# Designing a minibinder for Phage Tail Protein X

A lone tryptophan sits near the end of Phage Tail Protein X from Pasteurellales, just past a short strand. The starting 87-residue minibinder touches this tryptophan, pairs with the strand and reaches across neighbouring helices.

Target sequence: MRTVTANQNDTLDLVVYRYFGDQQGLVEQCLELNPKLANQILLQAGQKVILPTVKVKQPTKQTIQLWS

Starting binder: SRIVTFRSGNRITIRYDGGYLVFTRDGEERRVPVAPEDAEIVFDLVEELQRLEPLRLEREGVRVYLFTFYMVIILPSGTRIYVRAPN

Co-folded model of the target and the binder:
């Protein structure tokens, strides 16, 4: 389990991007690991964020990408 | 037709037409087949996400995430629709 801290006014996307780059599917996985952040569009400095584990993505039945 | 504002402030529109959710971004359209009952829930959730400002909502097997750089719609079938925000 890897936990990091947010910078002032980070969004969850930005925290995930900072550590993983532009990888699809990680921000929503991260939110599900941090349910208390579901109502915080902007994070405060020092907010702890549990990062998802990068794993072999199980094929979903259908994933549709609109504008990559 | 509804306007969806990403947490970046960028916007797209969504409408329902003939069995499809139709997303418009910067004058380009993309279509995804969606049952009308699921599309109705998507519209309700998108409206609530923007009014109440949580990052995700779920109702009756439909889940919608609205982030800074993209949005995700998950349908009861398990289909995932990723929508990248405009630049």

All structures and outcomes here come from computation, not measurement. Each candidate is compared with the baseline, the best design so far. Residues belong to the binder unless marked as the target's.

## Candidate 1

Q: What follows from p.Arg25Gln, p.Leu52Arg, p.Glu53Arg and p.Pro54Met?

A: Predicted affinity increases, and this becomes the baseline. Gln25 still touches target Trp67, loop residue 53 still meets target Ile41, residue 54 only grazes target Ala38 and Asn39, and helix residue 52 makes no lasting contact. These similar contacts leave the gain unexplained.

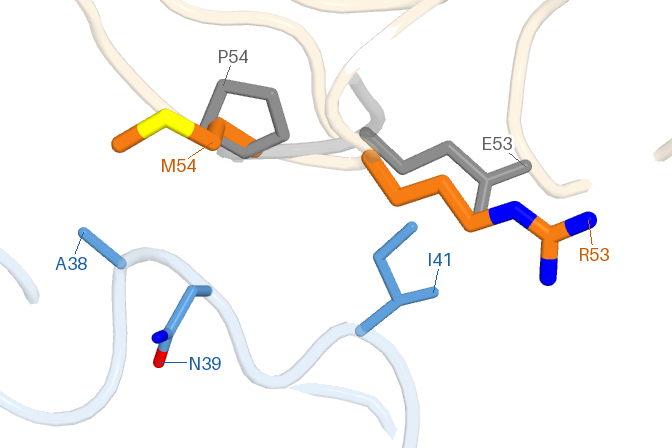
Changes p.Glu53Arg and p.Pro54Met, with old side chains gray, new ones orange, and target Ala38, Asn39 and Ile41 blue. Dashes in these pictures mark polar contacts in a single prediction; a bond that most other predictions lack is treated as absent in the text.

## Candidate 2

Q: How do p.Phe23Asn, p.Tyr65Trp, p.Phe67Ile and p.Tyr82Arg fare?

A: The candidate ranks far lower. It cannot be placed reliably on the target. Four aromatic residues are replaced together: Phe23 against target Leu66 and Trp67, and three around target Glu28. Disrupted packing is a plausible cause.

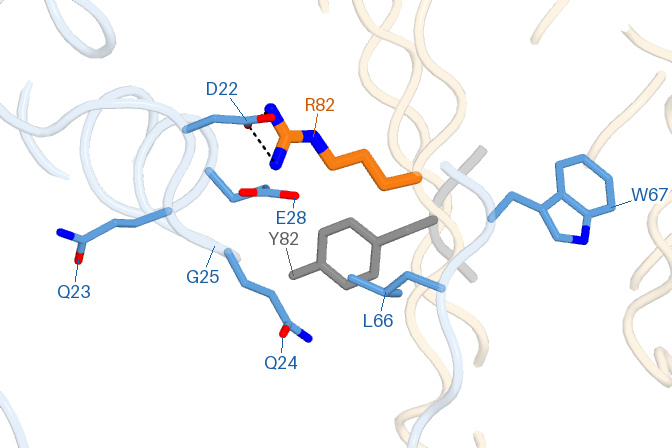
Change p.Tyr82Arg near target Gln24, Gly25 and Glu28.

## Candidate 3

Q: What do p.Gln25Arg, p.Arg30Glu, p.Phe43Leu and p.Arg56Ile do?

A: They are predicted to impair binding. In strand 5, Ile56 touches target Leu31 but gives up arginine's salt bridge to target Glu32. Arg63 and Tyr65 also lose their bonds to that acid, which may explain the decline. Residues 25 and 30 keep their partners, and 43 lies off the interface.

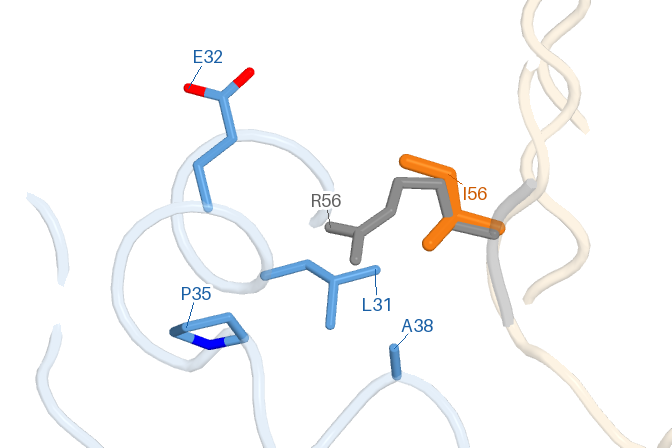
Change p.Arg56Ile beside target Leu31 and Glu32.

## Candidate 4

Q: What happens with p.Gln25Arg and p.Phe67Tyr?

A: Predicted affinity decreases. Loop residue Tyr67 keeps the ring's packing and adds a hydrogen bond to target Glu28, while Arg25 stays against target Trp67. However, Arg80 loses its salt bridge to target Glu28 and Tyr65 its hydrogen bond to target Glu32, perhaps outweighing the new bond.

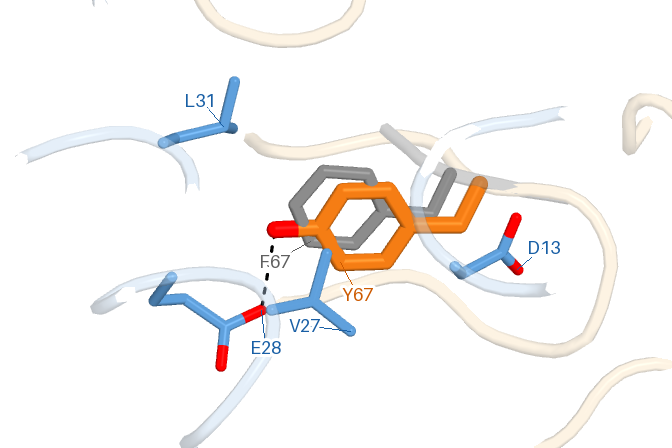
Change p.Phe67Tyr among target Asp13, Val27, Glu28 and Leu31.

## Candidate 5

Q: How does pairing p.Phe67Ile with p.Arg84Tyr turn out?

A: It greatly underperforms the baseline in silico. The smaller Ile67 no longer reaches target Glu28 or Leu31. In strand 8, Tyr84 keeps the backbone pairing but trades a salt bridge with target Asp22 for a hydrogen bond to target Gln24. Either loss could matter.

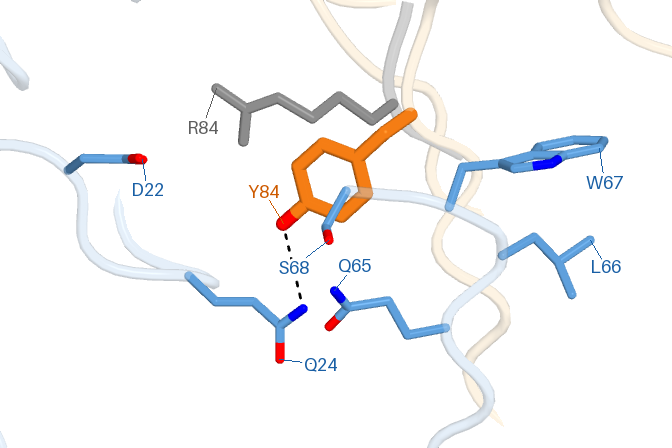
Change p.Arg84Tyr near target Asp22, Gln24 and Trp67.

## Candidate 6

Q: What is the effect of p.Arg30Trp and p.Phe67Gln?

A: Predicted affinity decreases sharply. No dependable bound structure emerges. Polar glutamine may poorly replace a ring lying against target Val27 and Leu31, or bulky Trp30 may crowd target Leu66 and Trp67.

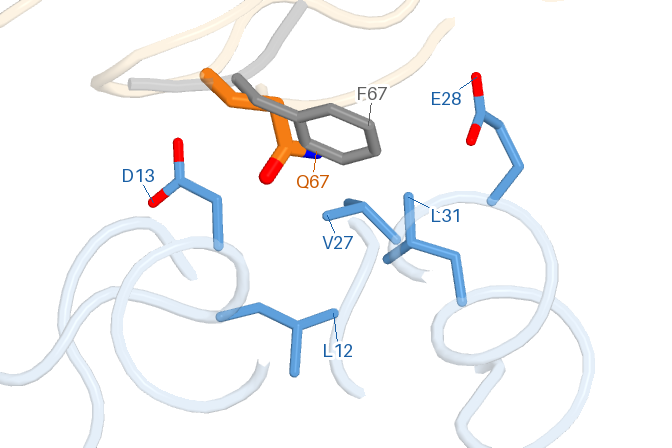
Change p.Phe67Gln with target Asp13, Val27, Glu28 and Leu31.

## Candidate 7

Q: Where do p.Phe23Tyr, p.Glu28Lys, p.Arg30Gln and p.Arg63Asn leave the design?

A: It ranks much lower. Its placement is too uncertain to describe new contacts. In the baseline, the first three positions all contact target Trp67, and Arg63 forms a salt bridge with target Glu32, so two patches may be disturbed.

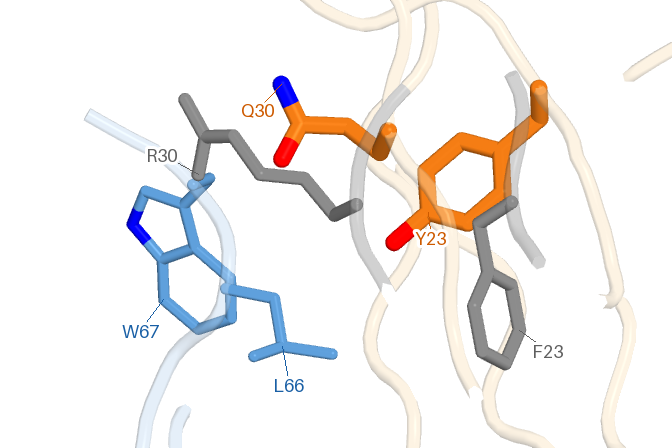
Changes p.Arg30Gln and p.Phe23Tyr beside target Leu66 and Trp67.

## Candidate 8

Q: What comes of p.Arg7Tyr, p.Tyr65Arg and p.Val83Leu?

A: The set is predicted to impair binding severely. The complex is uncertain, so explanations are tentative. Arginine may not reproduce Tyr65's flat packing over target Glu28, Leu31 and Glu32, despite its complementary charge. Leucine may also fit less well than valine beside target Leu66 and Trp67.

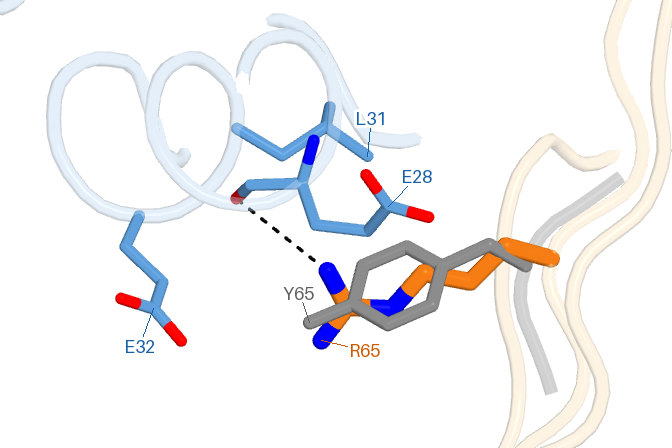
Change p.Tyr65Arg near target Glu28, Leu31 and Glu32.

## Candidate 9

Q: How do p.Phe6Trp and p.Tyr16Phe, in strands 1 and 2, fare?

A: The pair outperforms the baseline in silico and is carried forward. Neither position steadily touches the target before or after, and some packing elsewhere disappears. The contacts do not explain the gain, though an effect on the binder's fold is possible.

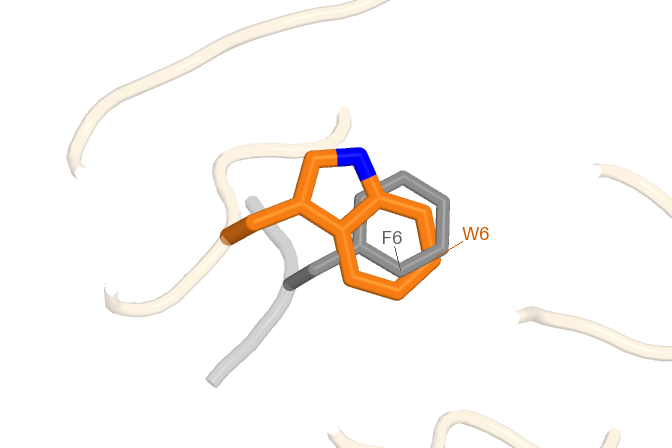
Change p.Phe6Trp, with no target residue close enough to show.

## Candidate 10

Q: What results from p.Arg11Pro, p.Asp17Glu and p.Thr68Gly?

A: They are predicted to improve binding, and all join the baseline. Positions 11 and 17 lie off the interface. Gly68 loses threonine's side-chain hydrogen bond to target Asp13 but keeps the backbone one. Phe69 gains contact with target Leu14, while Tyr70 leaves target Val27 and Glu28 to bond with target Asp13 and Asp22. Glycine's flexibility may let the loop settle differently.

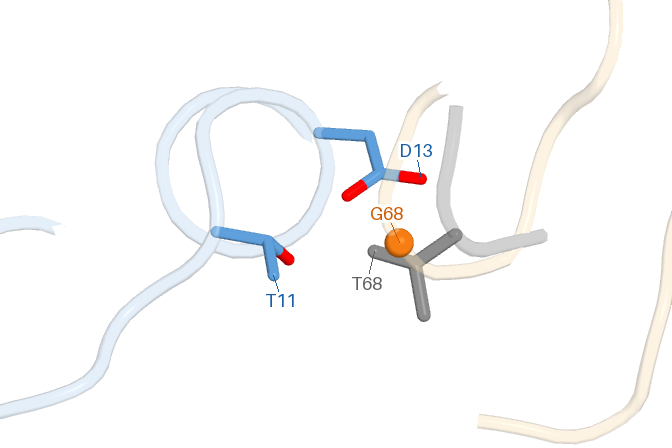
Change p.Thr68Gly beside target Thr11 and Asp13.

## Candidate 11

Q: What happens with p.Phe23Tyr, p.Phe67Leu and p.Phe69Met?

A: Predicted affinity decreases steeply. No binding arrangement can be trusted. The loop loses rings that cover target Leu14, Tyr17, Val27 and Leu31, and position 23 gains a hydroxyl. Their separate effects are unknown.

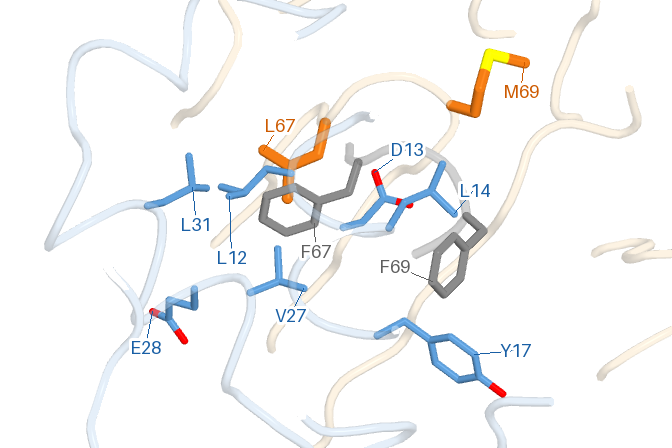
Changes p.Phe67Leu and p.Phe69Met near target Asp13, Leu14, Tyr17 and Leu31.

## Candidate 12

Q: How do p.Phe23Tyr and p.Gln25Asn, both in strand 3, compare with the baseline?

A: The candidate ranks far lower. Tyr23 loses contact with target Leu66, while the shorter Asn25, along with Glu28 and Val83, loses target Trp67. The added hydroxyl may suit this nonpolar patch poorly, though the shortening could also contribute.

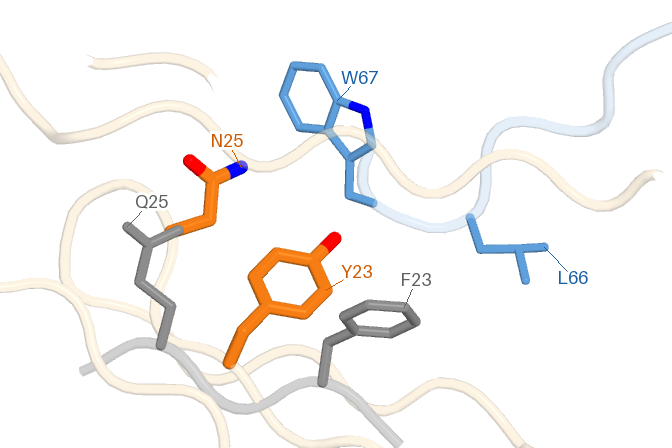
Changes p.Phe23Tyr and p.Gln25Asn with target Leu66 and Trp67.

## Candidate 13

Q: What does removing hydroxyls through p.Tyr70Phe and p.Tyr82Phe do?

A: It is predicted to impair binding greatly. Phe70 cannot hydrogen-bond to target Asp22. Phe82 keeps its strand pairing but loses the bonds to target Gly25 and Glu28 and much of its packing. At least one hydroxyl therefore seems important.

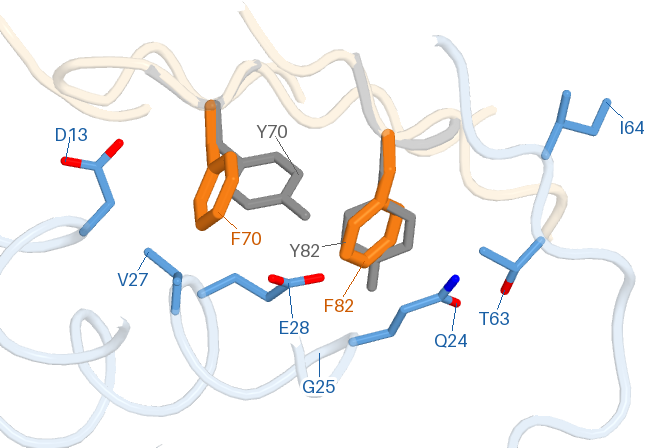
Changes p.Tyr82Phe and p.Tyr70Phe near target Asp13, Gly25, Val27 and Glu28.

## Candidate 14

Q: What follows from p.Phe23His and p.Arg80Tyr?

A: This candidate underperforms in silico by a wide margin. Its position on the target is unresolved. Histidine brings polarity to the patch at target Leu66, and tyrosine cannot replace Arg80's salt bridge to target Glu28. Either could be responsible.

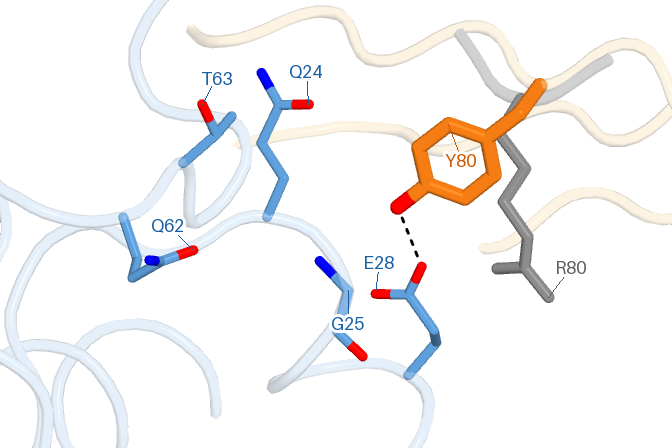
Change p.Arg80Tyr near target Glu28, Gln62 and Thr63.

## Candidate 15

Q: Where do p.Phe67Tyr, p.Phe69His and p.Ile81Val leave the design?

A: Predicted affinity is about unchanged, and the baseline stays. Tyr67 bonds to target Glu28 but leaves target Leu31. His69 disengages, and the loop region's bonds to target Asp13 and Asp22 disappear. New packing, including Val81 against target Ile64, may compensate.

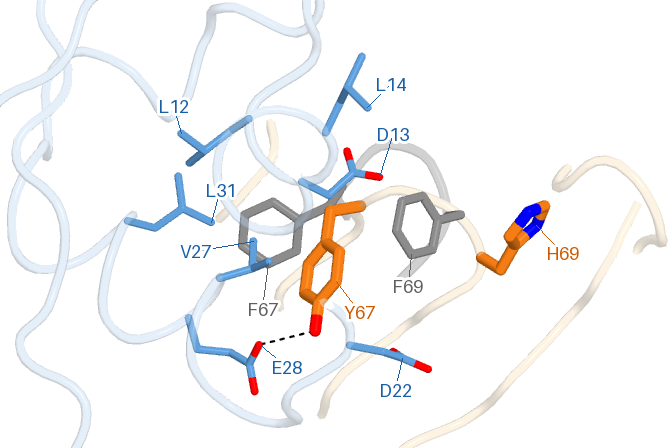
Changes p.Phe67Tyr and p.Phe69His among target Asp13, Leu14, Val27 and Glu28.

## Candidate 16

Q: What is the effect of p.Gln25Arg, p.Phe69Leu and p.Arg84Lys?

A: The design ranks much lower. Arg25 still touches target Trp67, and Lys84 preserves the salt bridge to target Asp22. Leu69 loses target Leu14 and Tyr17, and Tyr70 switches partners. Candidate 15 tolerates similar losses, so these contacts do not fully explain the drop.

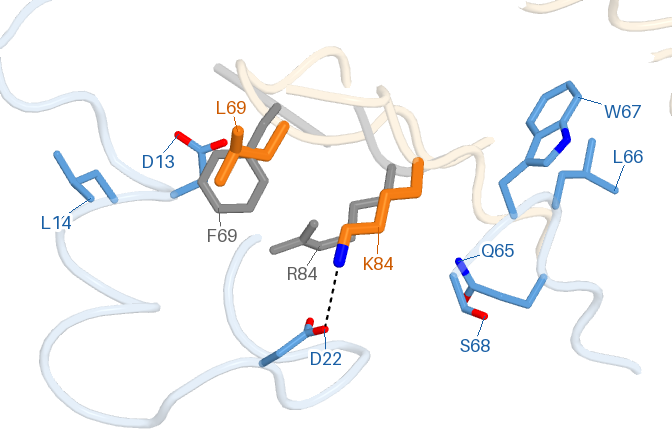
Changes p.Arg84Lys and p.Phe69Leu with target Asp13, Leu14, Asp22 and Trp67.

## The resulting design

Candidate 10 is the overall best, ranking far higher than the start, with a confidently predicted interface. It carries p.Phe6Trp, p.Arg11Pro, p.Tyr16Phe, p.Asp17Glu, p.Arg25Gln, p.Leu52Arg, p.Glu53Arg, p.Pro54Met and p.Thr68Gly.

Final binder: SRIVTWRSGNPITIRFEGGYLVFTQDGEERRVPVAPEDAEIVFDLVEELQRRRMLRLEREGVRVYLFGFYMVIILPSGTRIYVRAPN

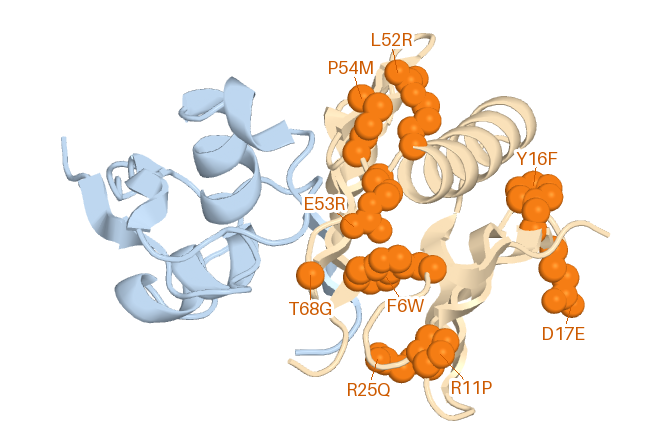
The final complex, with the target pale blue, the binder pale orange and side chains that differ from the start as orange spheres.

## What this target wants

Every candidate combines changes, so preferences at single positions are inferences.

The predictions favor a binder strand whose residues 80, 82 and 84 pair with the backbone of target Gln62, Ile64 and Leu66. Its side chains also engage target acids: Arg80 and the Tyr82 hydroxyl meet target Glu28, and positively charged Arg84 meets target Asp22. Around target Leu66 and Trp67, they favor nonpolar Phe23, supported by Gln25, Glu28 and Arg30.

Over the target's helices, the preferred arrangement has Arg56 and Tyr65 bonding to target Glu32, an aromatic ring at 67, and a Gly68–Phe69 loop offering its backbone to target Asp13.

The predictions disfavor combinations that add polarity at 23, remove the ring at 67, restore arginine at 25, strip the hydroxyls from both 70 and 82, or give up salt bridges to the target's acids.